Mutational analysis of a minibinder against a DUF7455 domain-containing protein

The target was a DUF7455 domain-containing protein from Actinomycetes, possibly a single domain of it, with the sequence: MNSTLTPPPETVAPPAADERCDRCNAAGKLRITLVSGSELVFCGHHANKYAEDLVKITERFATEPDFSWRGADLMAN

The starting design was a 73-residue minibinder with the sequence: GPRFRLLRRRYTEAEMVKIFIDFLDMVDENPSREDLEEFLEDVEEIFREQGSQFSPKFREAILEIMRSKIAAA

Structure prediction before any mutation:
Amino acid sequence: MNSTLTPPPETVAPPAADERCDRCNAAGKLRITLVSGSELVFCGHHANKYAEDLVKITERFATEPDFSWRGADLMAN
Amino acid sequence: GPRFRLLRRRYTEAEMVKIFIDFLDMVDENPSREDLEEFLEDVEEIFREQGSQFSPKFREAILEIMRSKIAAA
Repeated sequence: MNSTLTPPPETVAPPAADERCDRCNAAGKLRITLVSGSELVFCGHHANKYAEDLVKITERFATEPDFSWRGADLMAN
Repeated sequence: GPRFRLLRRRYTEAEMVKIFIDFLDMVDENPSREDLEEFLEDVEEIFREQGSQFSPKFREAILEIMRSKIAAA
């Protein structure tokens, strides 16, 4: 019922409060999951900077609720 | 050219994405086409030597993007 406490299995969750951007160490805003299940985390800046290219390799993603990722519209889920 | 270095370990998908992002940053920094082509050759060699551990969708997407960026350079 409260999805913020326990994300469902086999889905990606938003970055945790202590997770950092893989590119710059700022607070994570986006988590992507690749086909293998591997994950990367990006801050808002890098998430949007690479959005057009990241969507082409992203299997699933999750964002913090207050972050609007450019890539979400491109993936057309 | 291809690096005939030993395969010291398998590259993970996350590591390949980090390499890919290094390429994207290079594209934004006014690169020579030759530098981009060398980068692509290195990635192609990794996929040739150990690419069966990556999904075809992942490999094809990475290469397609890199080739497209080079063609536009």

The site on the target combined nonpolar strand residues (Leu34, Leu40 and Phe42) with a helical surface bearing Lys49, Tyr50, Asp53, Leu54, Lys56 and Ile57. Target loops added Asp22, Arg23, Val35 and Ser36. The starting binder laid helix 1 across this surface, while its helix 3 met target Asp53, Lys56 and Ile57.

All structures and outcomes described here were predicted by computation, and none rests on a binding measurement. Each candidate was made from, and compared with, the best design up to that point, termed the working design.

(1) Ile21Leu, in binder helix 1, improved the modelled interface. Leucine lay against target Arg23, Phe42 and Tyr50, as isoleucine had. Elsewhere, binder Lys57 gained contact with target Val35, and binder Lys18 lost contact with target Leu40. Because the two isomers differ in branching rather than size, leucine's shape may have suited this patch, or the helix, better. The candidate became the working design.

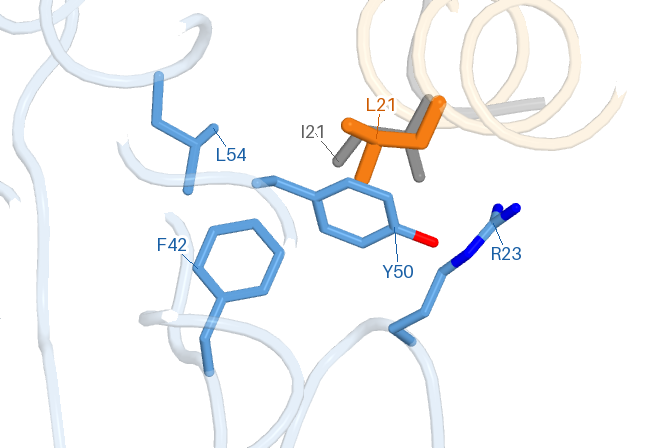
Ile21Leu, with the old side chain in gray, the new one in orange, and target Arg23, Phe42, Tyr50 and Leu54 in blue. These views use one predicted model apiece and draw its polar contacts as dashes; the discussion ignores those that don't recur across predictions.

(2) With Leu24Met, one turn further along helix 1, the modelled interface deteriorated. Leucine had rested against target Tyr50 and Asp53, whereas methionine here reached only Asp53, and the salt bridge from binder Lys69 to that aspartate disappeared. A flexible, unbranched side chain may have supported this region less well than a compact, branched one. The mutation was discarded.

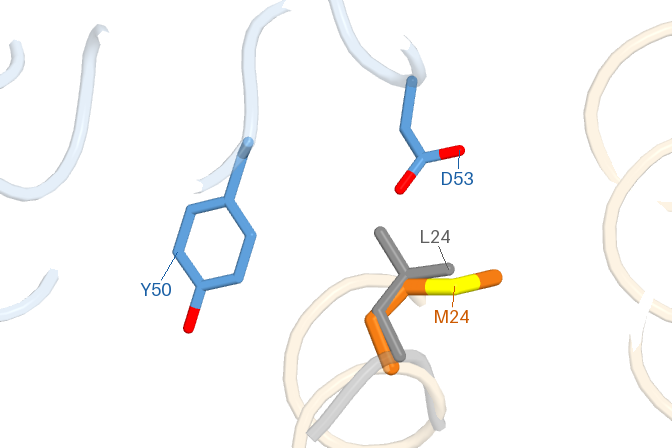
Leu24Met beside target Tyr50 and Asp53.

(3) Asp25Trp in helix 1 was combined with Ser55Leu in a binder loop, and the modelled interface deteriorated sharply. Asp25 had formed salt bridges with target Arg23 and Lys49 and a hydrogen bond with target Tyr50, while tryptophan merely leaned on Arg23. Binder Asp28 took up bonds to Lys49 and Tyr50, and Leu55 settled against target Val35, but binder Leu21 and Lys57 lost contact with Tyr50 and Val35, respectively. Removing a carboxylate from between two basic residues was the likelier cause, although the mutations were not separated. Neither was kept.

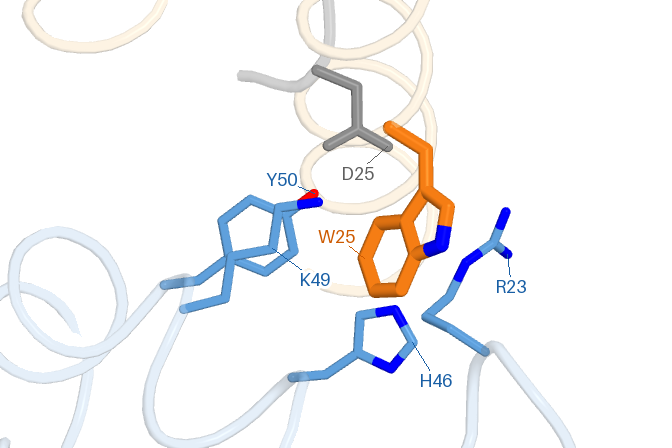
Asp25Trp among target Arg23, His46, Lys49 and Tyr50.

(4) Asp25Phe, together with Ala61Trp in binder helix 3, made the modelled interface deteriorate severely. The candidate could not be placed reliably on the target, so its contacts were unknown. Phenylalanine could not have supplied the salt bridges of Asp25, and tryptophan may have been too bulky where Ala61 had grazed target Lys56 and Ile57. Either mutation could have been responsible, and both were dropped.

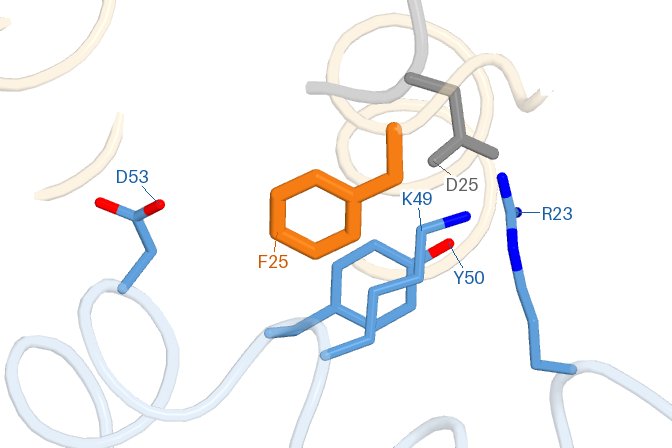
Asp25Phe, with the candidate superimposed on the working design's pose, near target Arg23, Lys49, Tyr50 and Asp53.

(5) Leu21Phe on its own caused a large deterioration of the modelled interface. The ring retained leucine's contacts with target Arg23, Phe42 and Tyr50 and extended to target Leu54, but binder Asp25 no longer lay closely against Tyr50. The larger side chain probably crowded the patch and disturbed its neighbours, so that reaching further brought no net benefit. Leucine was retained.

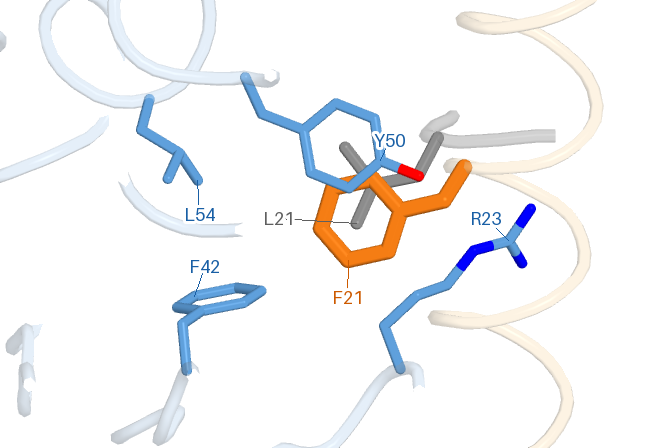
Leu21Phe with target Arg23, Phe42, Tyr50 and Leu54.

(6) When Asp22Trp in binder helix 1 was paired with Lys57Ala in helix 3, the modelled interface deteriorated greatly. Binder Asp22 had formed a salt bridge with target Arg23, which tryptophan only brushed. Binder Lys57 had touched target Val35 and paired with target Glu59, whereas alanine made no lasting contact. Each mutation thus removed a charge pair, which plausibly explained the result, though their shares could not be assigned. The working design was unchanged.

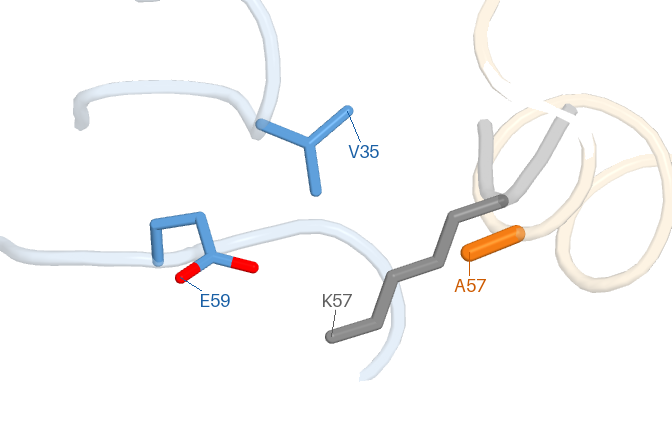
Lys57Ala near target Val35 and Glu59.

(7) Ala61Gly, in helix 3, led the modelled interface to deteriorate. Alanine had lightly touched target Lys56 and Ile57, and glycine kept only a faint contact with the latter. Binder Val17 also lost contact with target Ile57, although binder Phe58 gained one with target Leu34. Glycine tends to destabilize helices, so the cost may have come from a looser helix 3 more than from the marginal contact. Alanine stayed in place.

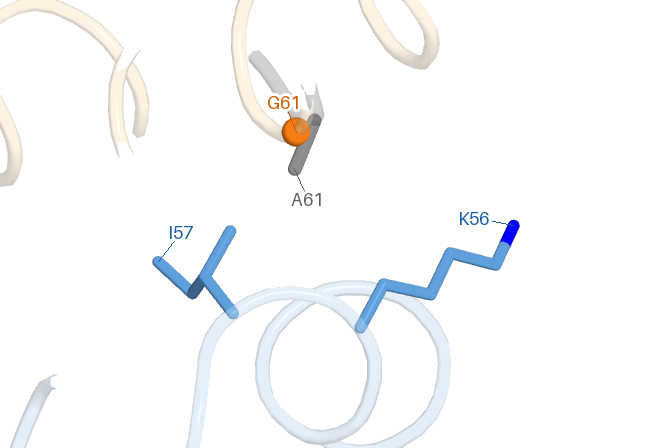
Ala61Gly alongside target Lys56 and Ile57.

(8) The candidate carrying Leu24Ile in helix 1 and Ala73Gln at the binder's C-terminus improved the modelled interface. Isoleucine met target Tyr50 and Asp53, just as leucine had, and neither residue at position 73 engaged the target consistently. Binder Ala14 gained contact with target Leu40. A subtle repacking of helix 1 was conceivable, but the contacts did not clearly explain the gain or attribute it to either mutation. Both were carried forward.

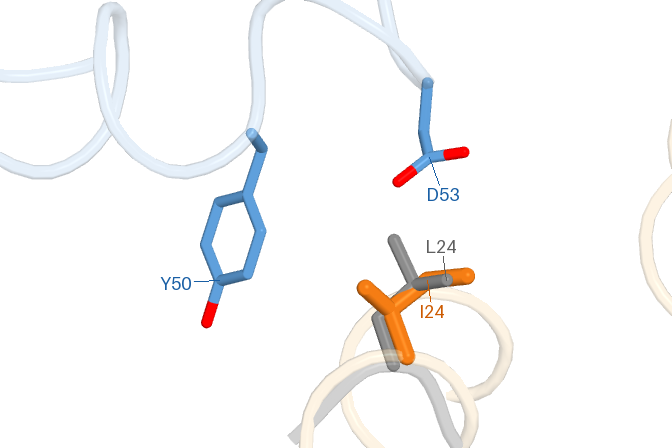
Leu24Ile next to target Tyr50 and Asp53.

(9) With Ser55Tyr in the binder loop and Lys69Tyr in helix 3, the modelled interface improved. Serine had scarcely reached target Val35, whereas Tyr55 lay against both Val35 and the adjacent Ser36. At binder position 69, a salt bridge to target Asp53 gave way to a hydrogen bond and close packing with the same residue. Tyrosine offers a broad ring and a hydroxyl group, which may have suited these partly polar surfaces. The two mutations entered the working design together, their separate contributions unresolved.

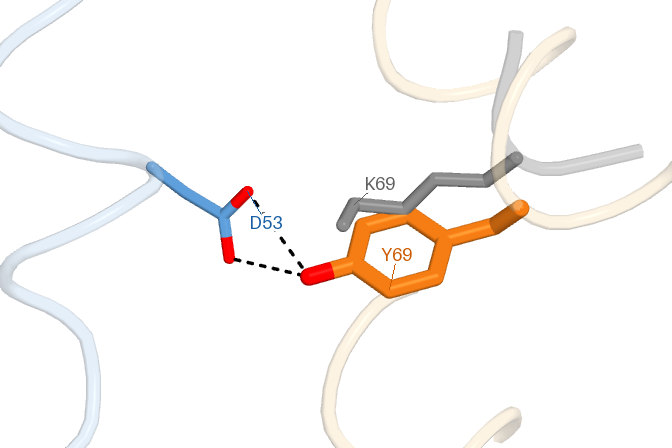
Lys69Tyr with target Asp53.

(10) Val17Ala in helix 1 and Met66Ile in helix 3 together produced a steep deterioration of the modelled interface. Valine had nestled among target Leu34, Leu40 and Ile57, all of which alanine only skimmed. Binder position 66 had no persistent target contact before or after, and binder Phe58 gained one with target Ile57. An underfilled hydrophobic patch was the most plausible explanation, although an effect of Ile66 on the binder's fold could not be excluded. The candidate was set aside.

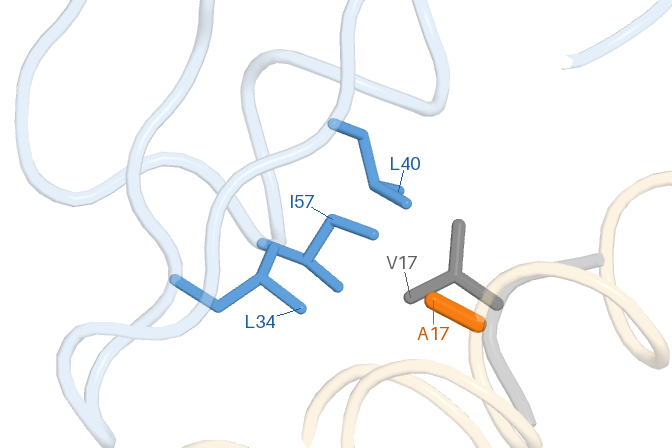
Val17Ala facing target Leu34, Leu40 and Ile57.

(11) Arg10Glu in a binder loop, combined with Ala61Ser in helix 3, left the modelled interface essentially unchanged. Position 10 made no sustained target contact with either charge, and Ser61 grazed target Lys56 and Ile57 as alanine had. This peripheral position apparently accepted a small side chain, whether polar or not. Neither mutation was adopted.

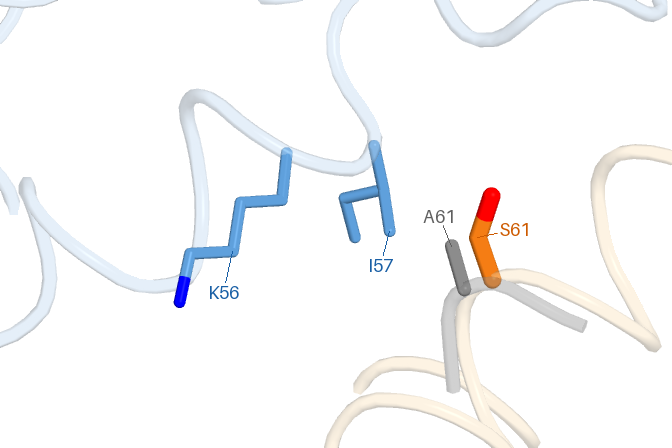
Ala61Ser beside target Lys56 and Ile57.

(12) After Glu13Asp, in helix 1, the modelled interface was about the same. The shorter acid preserved the contact with target Leu34 and the hydrogen bond to target Ser36, and added a hydrogen bond to target Ser38. The extra bond brought no evident advantage, perhaps because polar groups at the edge of an interface can bond to water instead. Glu13 remained in the working design.

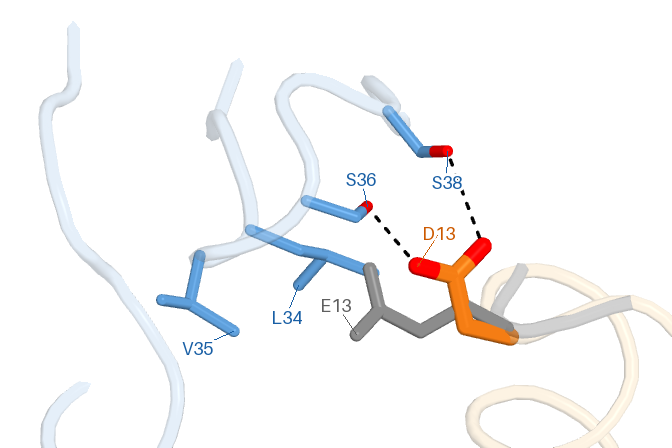
Glu13Asp near target Leu34, Val35, Ser36 and Ser38.

(13) Leu21Phe was paired with Ile62His in helix 3, and the modelled interface deteriorated markedly. Phenylalanine again added target Leu54 to leucine's contacts, this time with a backbone hydrogen bond to target Arg23, while histidine lost the faint contact of Ile62 with target Ile57. Binder Asp28 and Phe58 gained contacts with target Lys49 and Ile57, respectively, but binder Val17 and Asp25 lost their packing against target Leu34 and Tyr50. The repeated disturbance at Asp25 supported crowding by Phe21, though histidine may have added to the cost. Both mutations were rejected.

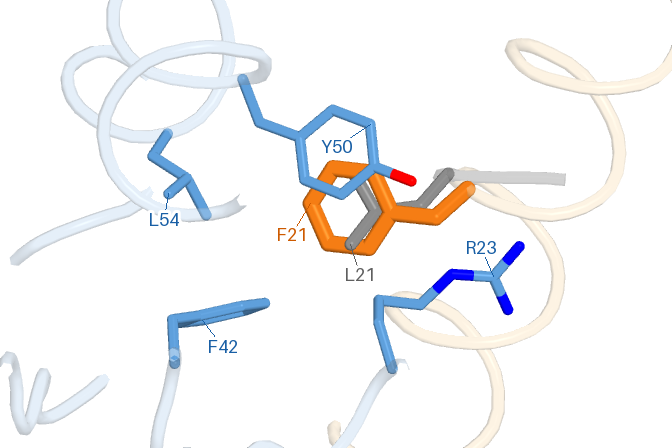
Leu21Phe among target Arg23, Phe42, Tyr50 and Leu54.

(14) The adjacent helix 1 mutations Glu13Tyr and Ala14Val made no appreciable difference to the modelled interface. Tyrosine stayed against target Leu34 and exchanged the hydrogen bond to target Ser36 for a packing contact. Valine touched target Leu40 as alanine had, and binder Leu21 gained a backbone hydrogen bond to target Arg23. The gains and the loss may have balanced, and the working design was left as it was.

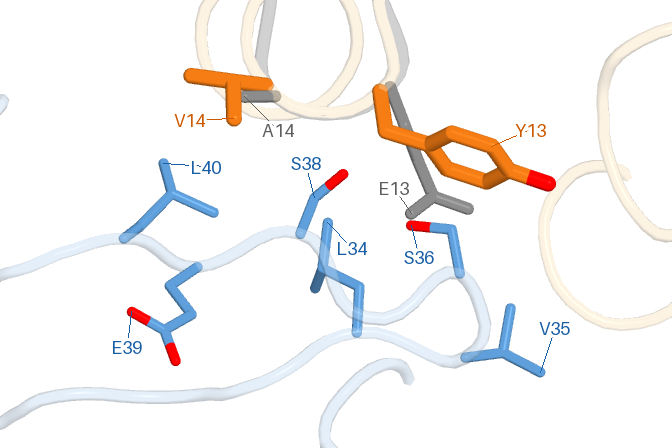
Glu13Tyr and Ala14Val with target Leu34, Val35, Ser36, Ser38, Glu39 and Leu40.

(15) With Ile24Met and Asp28His, both in helix 1, the modelled interface deteriorated substantially. Isoleucine in the working design contacted target Tyr50, and methionine reached both Tyr50 and target Asp53. Histidine lost the slight contact of Asp28 with target Lys49. These contacts did not account for so large a decline. Methionine's flexibility, as suspected in candidate 2, and the removal of a negative charge near Lys49 may both have contributed. Neither mutation was retained.

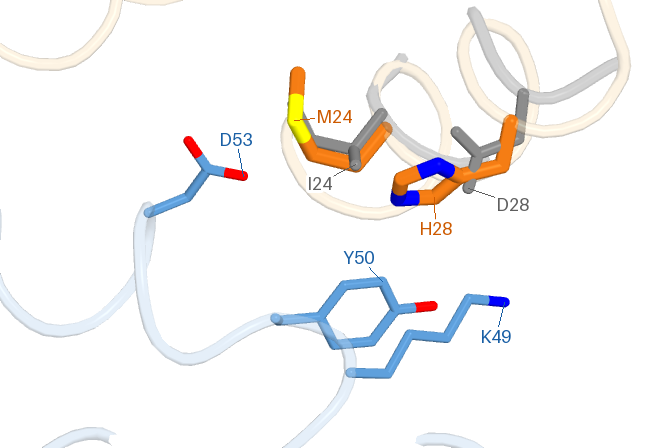
Ile24Met and Asp28His beside target Lys49, Tyr50 and Asp53.

(16) Ala14Val alone left the modelled interface much as before. Both side chains rested against target Leu40, and valine found no new partner. In agreement with candidate 14, the position seemed to have room for a slightly larger nonpolar group without profiting from it. Alanine was kept.

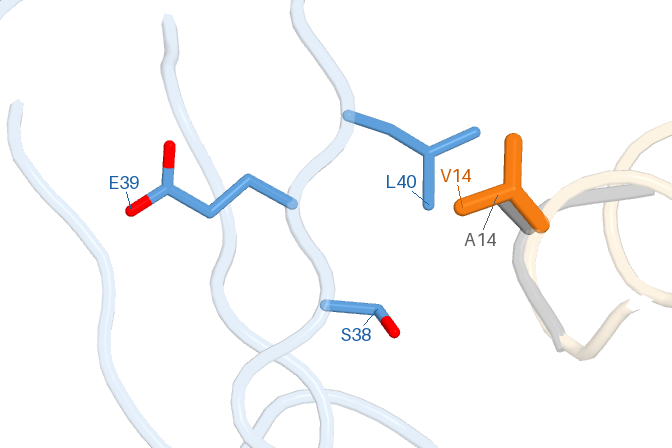
Ala14Val near target Ser38, Glu39 and Leu40.

The best design overall was candidate 9, which carried Ile21Leu, Leu24Ile, Ser55Tyr, Lys69Tyr and Ala73Gln. Its modelled interface was greatly improved over that of the starting design and was predicted with confidence. Its sequence was: GPRFRLLRRRYTEAEMVKIFLDFIDMVDENPSREDLEEFLEDVEEIFREQGSQFYPKFREAILEIMRSYIAAQ

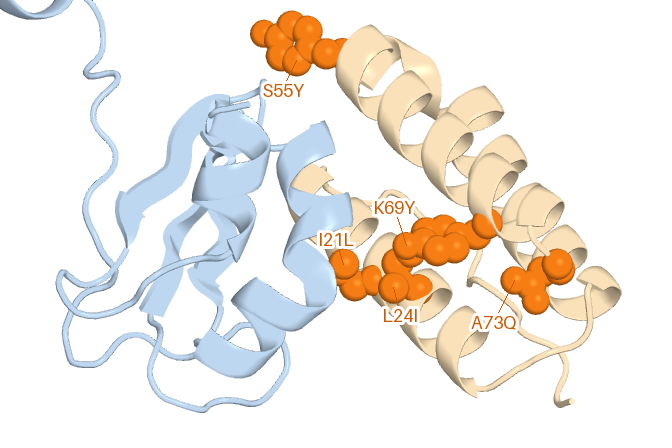
The final complex, with the target in pale blue, the binder in pale orange and the side chains that differ from the start as orange spheres.

Taken together, the predictions favored a binder whose helix 1 carried the interface through medium-sized, branched nonpolar side chains. Binder Val17 sat among target Leu34, Leu40 and Ile57, binder Leu21 against target Arg23, Phe42 and Tyr50, and binder Ile24 against Tyr50. Beside these, the predictions favored acids, with binder Asp22 paired to target Arg23 and binder Asp25 bonded to target Arg23, Lys49 and Tyr50. The evidence for positions 17, 22 and 25, however, came only from paired mutations. Tyrosines at binder positions 55 and 69 were favored jointly, the first covering target Val35 and Ser36 and the second engaging target Asp53.

Binder positions 10, 13 and 14 tolerated the substitutions tried. The predictions argued directly against phenylalanine at binder position 21, methionine at 24 and glycine at 61, and, with less certainty, against shrinking Val17, replacing Asp22 or Asp25 with an aromatic residue, or removing the charge of Lys57.